# Side-chain replacements in a minibinder against a Fretibacterium DUF4279 protein

The target was a DUF4279 domain-containing protein from Fretibacterium, possibly a single domain of it.

Target sequence: MKKKSSVYPQIQVDFSVFYPSPLDVITNLLGVEPKKCRQTVVIPNPLYYWYMVTEQSHCRCLQEKFDEMISMLGKLGAKVEVLQQLVKDYEIGVDFGGVVVMKNGDAPELCLSKETIALLASLNAQFGIALYKP

Starting minibinder, 89 residues: MDLKKYVESVAKFYFGDEIVTLYVLRKGEYTYVFVVIEEGGKTKYDILKLPRGEKLNERTLFRIAAYESEKLEYLSKEEFERRVLEILQ

The predicted pose of the binder on its target:
């Protein structure tokens, strides 16, 4: 990481899939092990998560990190169309979101393009952000 | 100290052999998340301070837990306990 007193926040964007049963079928269909390699179980109503995240980097704009995540998914050979079909076929849950770490009071641009919003809707996806001000 | 007695809610996430426990407390102008991570006999600690009024649903808590599990720097046990006591006061 370059050393700088950046006015930009540090941003990472994540993607997860969740389902009440183990997600081995999703890993097999996507052909990629998740960054967090294990499902998480929450009792009494277990949910299993498949999780992936960009690198954290200095960036002013959330849209830019979302584009990075979409590119990562495309590079895995599992196009968004495949994921859309998986959501339809298995009724899996999809979540996109991020972690933003702000320094010196600087805030990110949180705007998402119309195209990104449509994509999230096509996946019936939730979106969530955790904002930290150290 | 048994943080469970003093907080609003507790969430626990199992990432293989790693267990991340989040203790959530709304106090004053903030929502505090006390983080305890256990793996292989080691324990790591952190404290997050969020604006009060934020609802922390399970997906948000999972995101926090995943983020915390991959950090390189954590609080010492002594600093964690000192800050927790300060916040609970």

The site lay mostly on the target's β-strands. It offered aromatic side chains (Phe18, Tyr49, Tyr51, Tyr132), an acidic pair (Asp14, Asp95) and a basic patch (Lys36, Arg38). The starting binder met it chiefly through a helix, with further contacts from its own strands.

Every structure and outcome here was computed, and none was measured in a laboratory. Each variant was made from and compared with the working design, the best binder up to that point.

## 1. Tyr14Val/Ile64Phe

Tyr14, on the binder's first strand, grazed target Gln39 and Val41, while Ile64, on the helix, grazed target Tyr132. The variant scored below the starting design. It could not be placed reliably on the target, so the cause remained unclear.

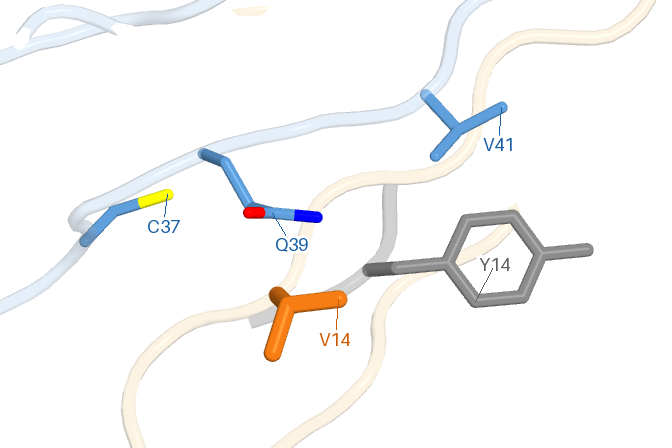
Tyr14Val, with the old side chain in gray, the new one in orange, and target Cys37, Gln39 and Val41 in blue. Here and below, any dashes link polar atoms that lie close in one sampled model; the text follows the consensus of the predictions, so the two can differ.

## 2. Phe15Pro/Ile64Ser

Binder Phe15 and Ile64 made light contact with target Arg38 and Tyr132, respectively. Replacing both was expected to hurt greatly, and no dependable pose emerged. Proline may have disrupted the first strand, or serine may have removed useful nonpolar bulk from the helix.

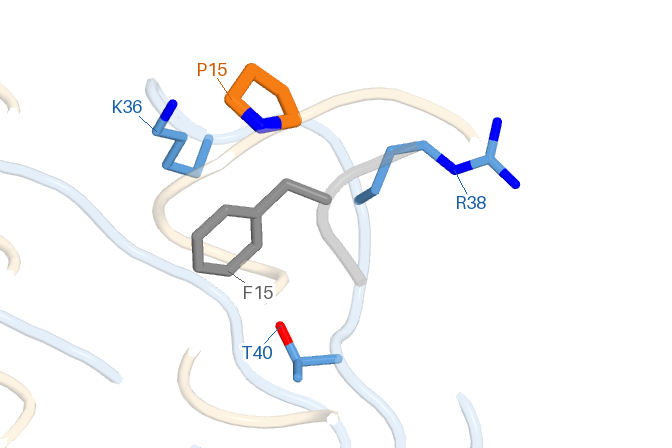
Phe15Pro, laid onto the earlier design's pose, with target Lys36, Arg38 and Thr40.

## 3. Phe13Glu/Ile64Phe

Phe13, on the binder's first strand, rested against target Thr40, and Ile64 brushed target Tyr132. This pair scored far below the starting design and left the binding geometry uncertain. Exchanging a ring for a charge may have cost packing, although the two replacements were not separated.

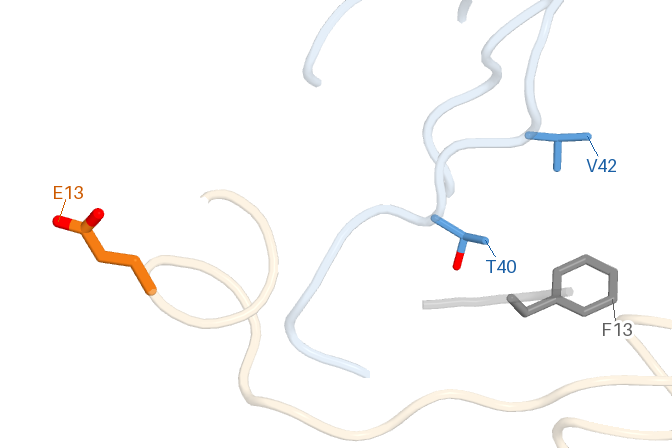
Phe13Glu, superimposed on the earlier design's pose, with target Thr40 and Val42.

## 4. Glu54Phe/Phe62Tyr

Glu54, in a binder loop, had no consistent partner, whereas Phe62, on the helix, lay against target Tyr49 and Tyr51. The replacements were expected to hurt. With no trustworthy pose, neither an exposed ring at 54 nor an ill-fitting hydroxyl at 62 could be established as the cause.

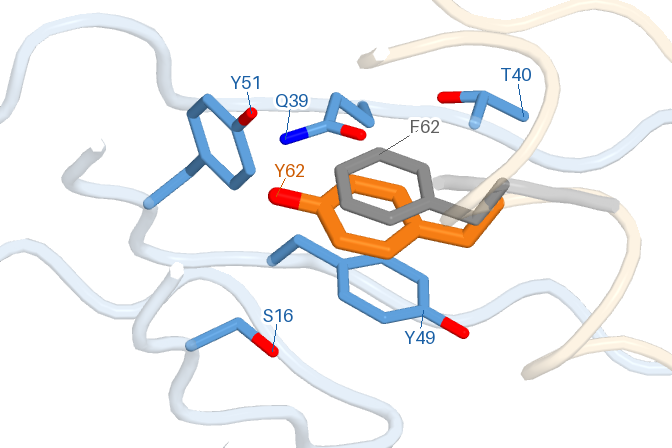
Phe62Tyr with target Ser16, Gln39, Thr40, Tyr49 and Tyr51.

## 5. Phe15Trp/Arg59Lys

Binder Phe15 skimmed target Arg38. Arg59, on the helix, contacted target Phe18 and Asp95 and hydrogen-bonded to Gln126. The variant scored below the starting design, which remained the working design. Its placement was too uncertain for contacts to explain the result.

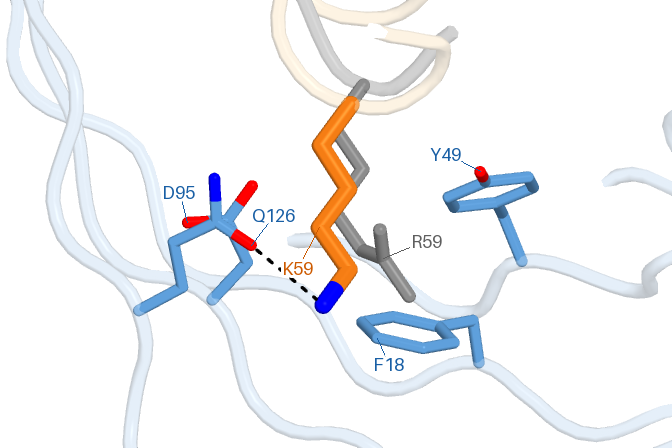
Arg59Lys with target Phe18, Tyr49, Asp95 and Gln126.

## 6. Tyr14Glu/Arg59Pro

Binder Tyr14 lay at the fringe of target Gln39 and Val41, and binder Arg59 reached target Phe18, Asp95 and Gln126. This variant scored above the starting design and became the working design.

Glu14 now leaned on target Val42, while Pro59 kept the contacts with target Phe18 and Asp95 but gave up Gln126. Binder Leu50 and Tyr67 lost their packing against target Tyr132, and binder Ser69 lost its hydrogen bond to target Lys36. Proline's compact ring may have suited the neighbouring aromatic surface, but either replacement could have supplied the gain.

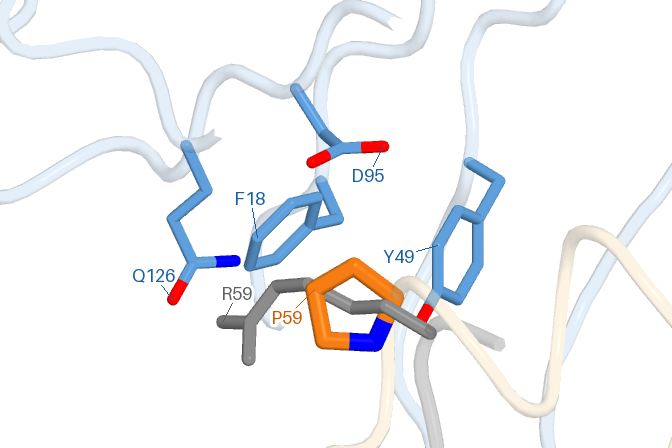
Arg59Pro with target Phe18, Tyr49, Asp95 and Gln126.

## 7. Gly16Asp

Gly16, in a binder loop, only just reached target Arg38. The variant scored about level with the working design and was set aside. Asp16 formed no lasting target contact, which suggested that a nearby opposite charge was not enough to make a salt bridge.

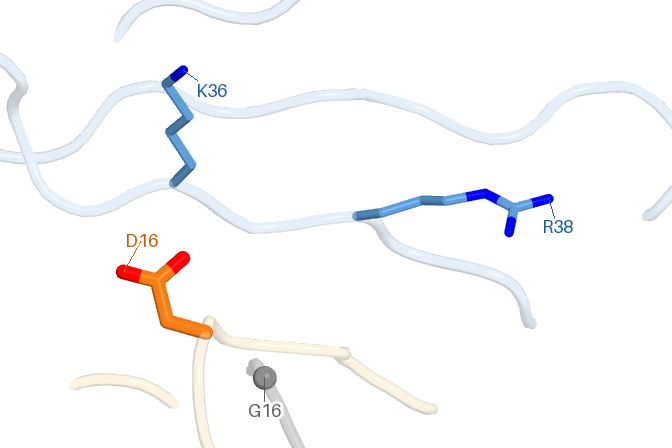
Gly16Asp with target Lys36 and Arg38.

## 8. Phe13Glu/Pro59Thr

Binder Phe13 now touched target Thr40 only lightly, while Pro59 sat against target Phe18 and Asp95. Replacing them was expected to hurt.

Glu13 found no stable partner. Thr59 hydrogen-bonded to target Tyr49 and Gln126 and packed against Tyr49 and Asp95. The binder also shifted: its Val7, Tyr23 and Tyr67 met target Val25, Ile43 and Tyr132, respectively, while its Leu48 left Tyr132. The new contacts apparently did not compensate for the arrangement they displaced.

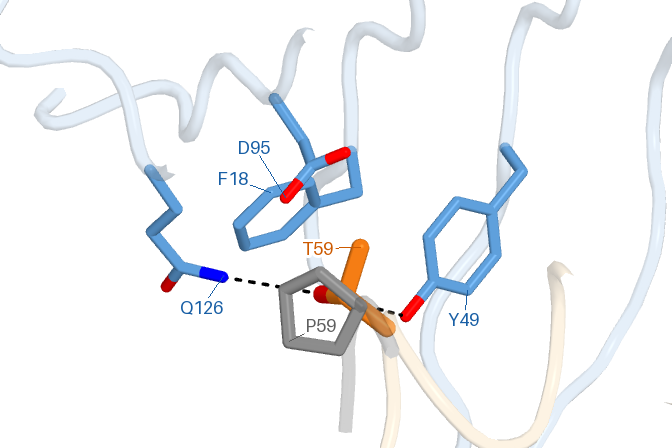
Pro59Thr with target Phe18, Tyr49, Asp95 and Gln126.

## 9. Glu54Gln/Glu58Leu

Binder Glu54 still lacked a regular partner, and Glu58, on the helix, grazed target Val41, Leu47 and Tyr49. The variant scored above the working design, and both replacements were carried forward.

Gln54 hydrogen-bonded to the backbone of target Ile129 and Leu131, and Leu58 brushed target Val42, Leu47 and Tyr49. Binder Tyr67 regained target Tyr132. Unlike a carboxylate, an amide can both donate and accept hydrogen bonds, a plausible advantage at 54 that this pair did not isolate.

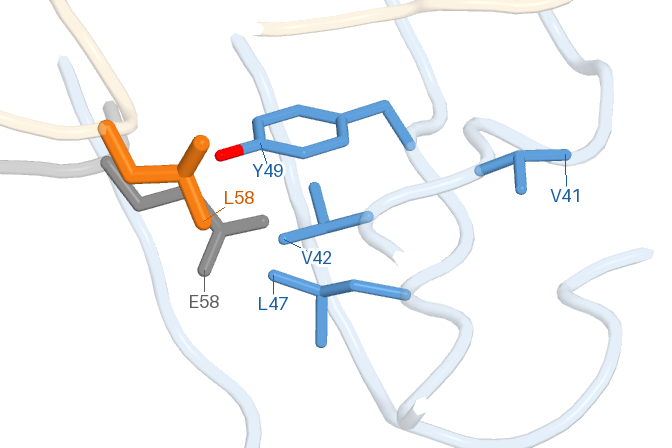
Glu58Leu with target Val41, Val42, Leu47 and Tyr49.

## 10. Gln54Met/Leu58Trp

Binder Gln54 held the backbone of target Ile129 and Leu131, while Leu58 loosely met target Val42, Leu47 and Tyr49. The variant scored far below the working design.

Met54 merely grazed target Ala130. Trp58 packed against target Thr40, Val42 and Leu47, and binder Phe15 settled on target Arg38. The lost backbone hydrogen bonds probably mattered more than the added packing.

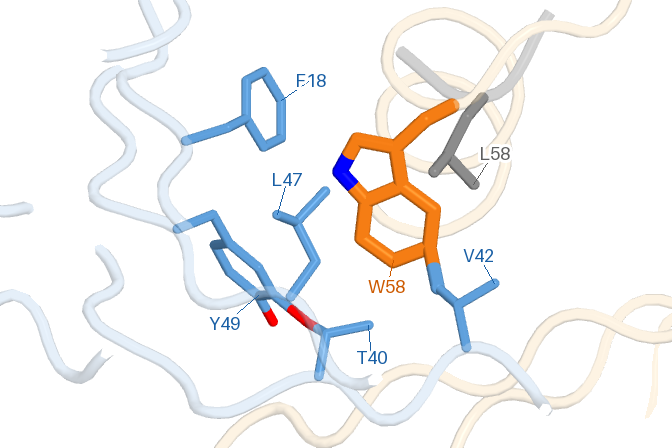
Leu58Trp with target Phe18, Thr40, Val42, Leu47 and Tyr49.

## 11. Tyr67Thr

Tyr67, on the binder's helix, spanned target Gln12, Val99 and Tyr132. This single replacement was expected to hurt severely. Thr67 hydrogen-bonded to target Gln12 and still touched Val99, but no longer reached Tyr132. A short polar side chain seemed unable to stand in for the broad ring.

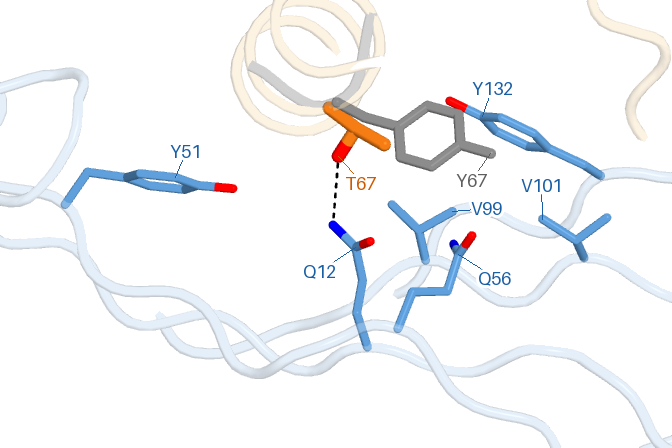
Tyr67Thr among target residues including Gln12, Val99 and Tyr132.

## 12. Leu48Ala

Leu48, on the binder's fourth strand, pressed against target Tyr132. The variant scored far above the working design and took its place.

Ala48 preserved that contact, and binder Glu68 now packed against the same tyrosine. The smaller side chain probably made room for the target's ring to settle between the binder's strand and helix.

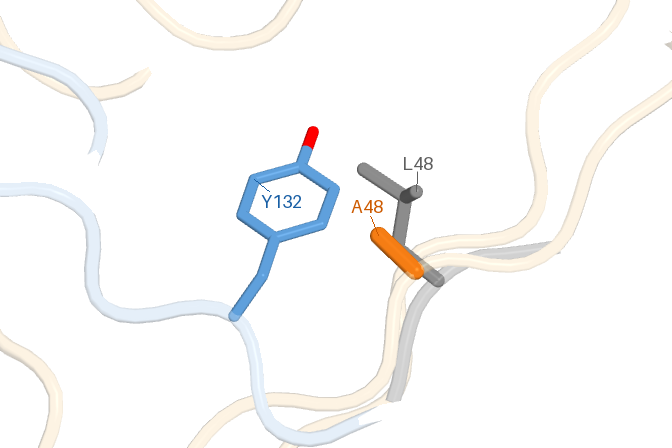
Leu48Ala with target Tyr132.

## 13. Leu58Trp

Binder Leu58 now rested on target Ile43 and Leu47. Tryptophan was expected to make little difference, and leucine was retained. Trp58 contacted target Val42 and formed a backbone hydrogen bond with target Tyr49. This tolerance pointed to Gln54Met as the likelier cause of the loss in variant 10, although the backgrounds differed at position 48.

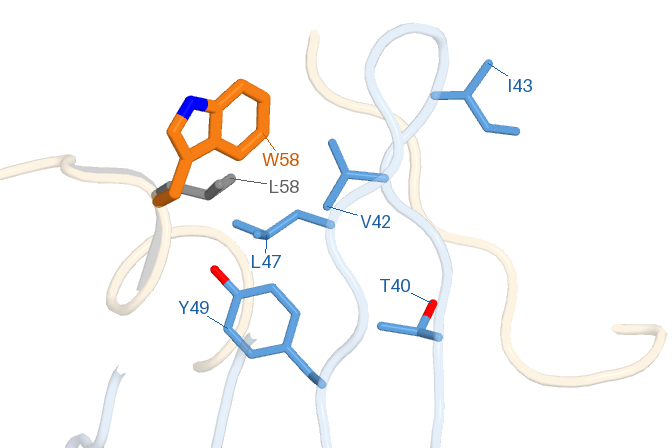
Leu58Trp with target Thr40, Val42, Ile43, Leu47 and Tyr49.

## 14. Phe15Trp/Leu58Glu

Binder Phe15 lay against target Arg38, and Leu58 against target Ile43 and Leu47. The variant scored about the same as the working design and was not kept. Trp15 only skimmed target Arg38, while Glu58 packed against target Leu47 and made a backbone hydrogen bond with Tyr49. Unless opposing effects cancelled, both positions were permissive.

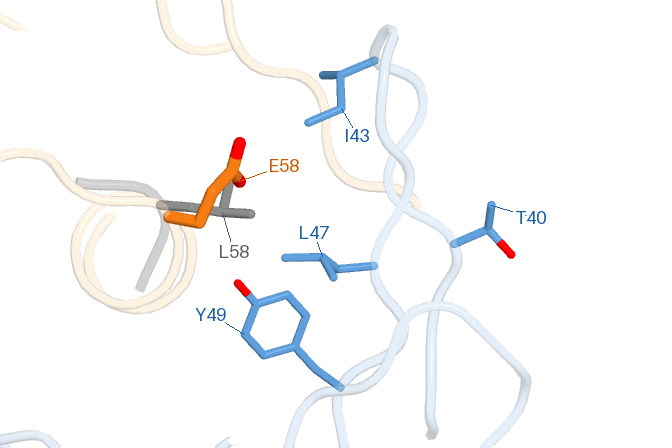
Leu58Glu with target Thr40, Ile43, Leu47 and Tyr49.

## 15. Leu50Thr/Gln54Leu

Leu50, on the binder's fourth strand, covered target Ala130, Leu131 and Tyr132, and Gln54 bonded to the backbone of target Ile129 and Leu131. The pair scored far below the working design.

Thr50 retained only target Leu131, and Leu54 made glancing contacts in place of the hydrogen bonds. Binder Glu68 also lost target Tyr132. Both replacements thinned the contacts along one target strand, so both may have contributed.

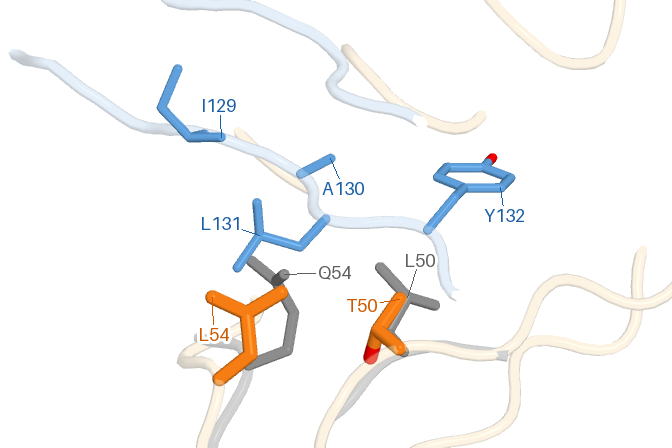
Leu50Thr/Gln54Leu with target Ile129, Ala130, Leu131 and Tyr132.

## 16. Lys12Arg/Glu70Asp

Lys12, on the binder's first strand, brushed target Val41 and Val42, while Glu70, on the helix, formed salt bridges with target Lys36 and Arg38. The variant scored roughly even with the working design, which was retained.

Arg12 stayed peripheral and Asp70 kept both salt bridges, although binder Glu68 lost its packing against target Tyr132. Conserving the charges appeared to be sufficient.

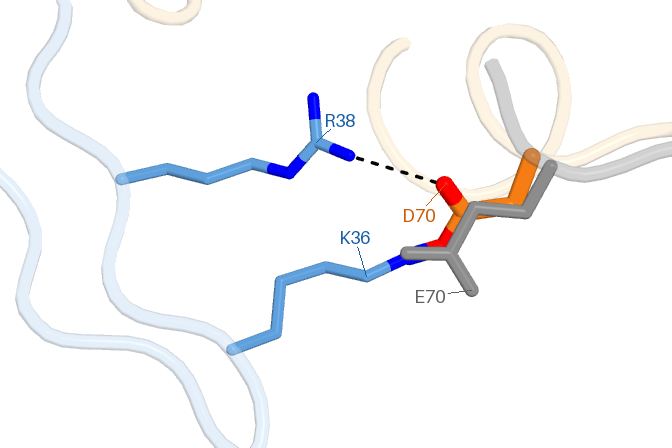
Glu70Asp with target Lys36 and Arg38.

## The final design and the target's preferences

Variant 12 was the best overall. It carried Tyr14Glu/Leu48Ala/Glu54Gln/Glu58Leu/Arg59Pro, scored far above the start and had a confidently predicted interface.

Final sequence: MDLKKYVESVAKFEFGDEIVTLYVLRKGEYTYVFVVIEEGGKTKYDIAKLPRGQKLNLPTLFRIAAYESEKLEYLSKEEFERRVLEILQ

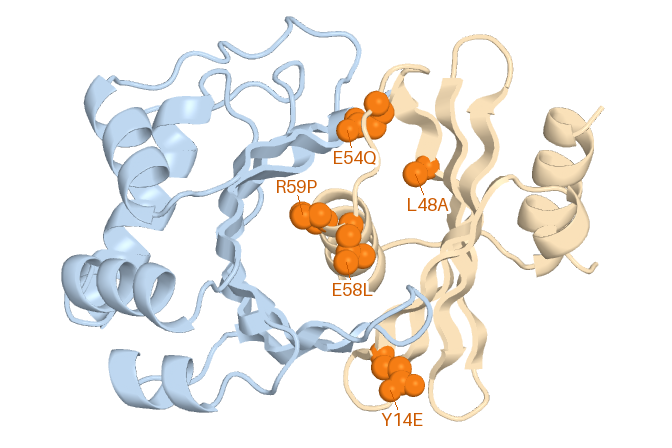
The whole final complex, with the target in pale blue, the binder in pale orange and the side chains that differ from the start as orange spheres.

The predictions favored a binder that enclosed target Tyr132 and followed its strand. That meant a small side chain at binder position 48 and a tyrosine ring at 67, each supported by a single replacement. Paired replacements also suggested leucine at 50 and a glutamine at 54 that could hydrogen-bond to the target backbone. Binder Ile64 and Glu68 completed the surroundings of Tyr132, while binder Pro51 and the backbone of Lys49 engaged target Lys133.

Along the binder's helix, the favored model placed Pro59 against target Phe18, Phe62 against target Tyr49 and Tyr51, and Ala66 against Tyr51. Binder Arg63, which was never varied, bridged target Asp14 and Asp95, and either acidic residue at 70 served target Lys36 and Arg38. Binder position 58 accepted aliphatic, aromatic and acidic side chains.

The predictions disfavored leucine's bulk at 48, threonine at 67 and variants with nonpolar side chains at 54. Glutamate at 13, proline at 15, tyrosine at 62 and phenylalanine or serine at 64 also appeared only in lower-scoring variants, though always alongside another replacement.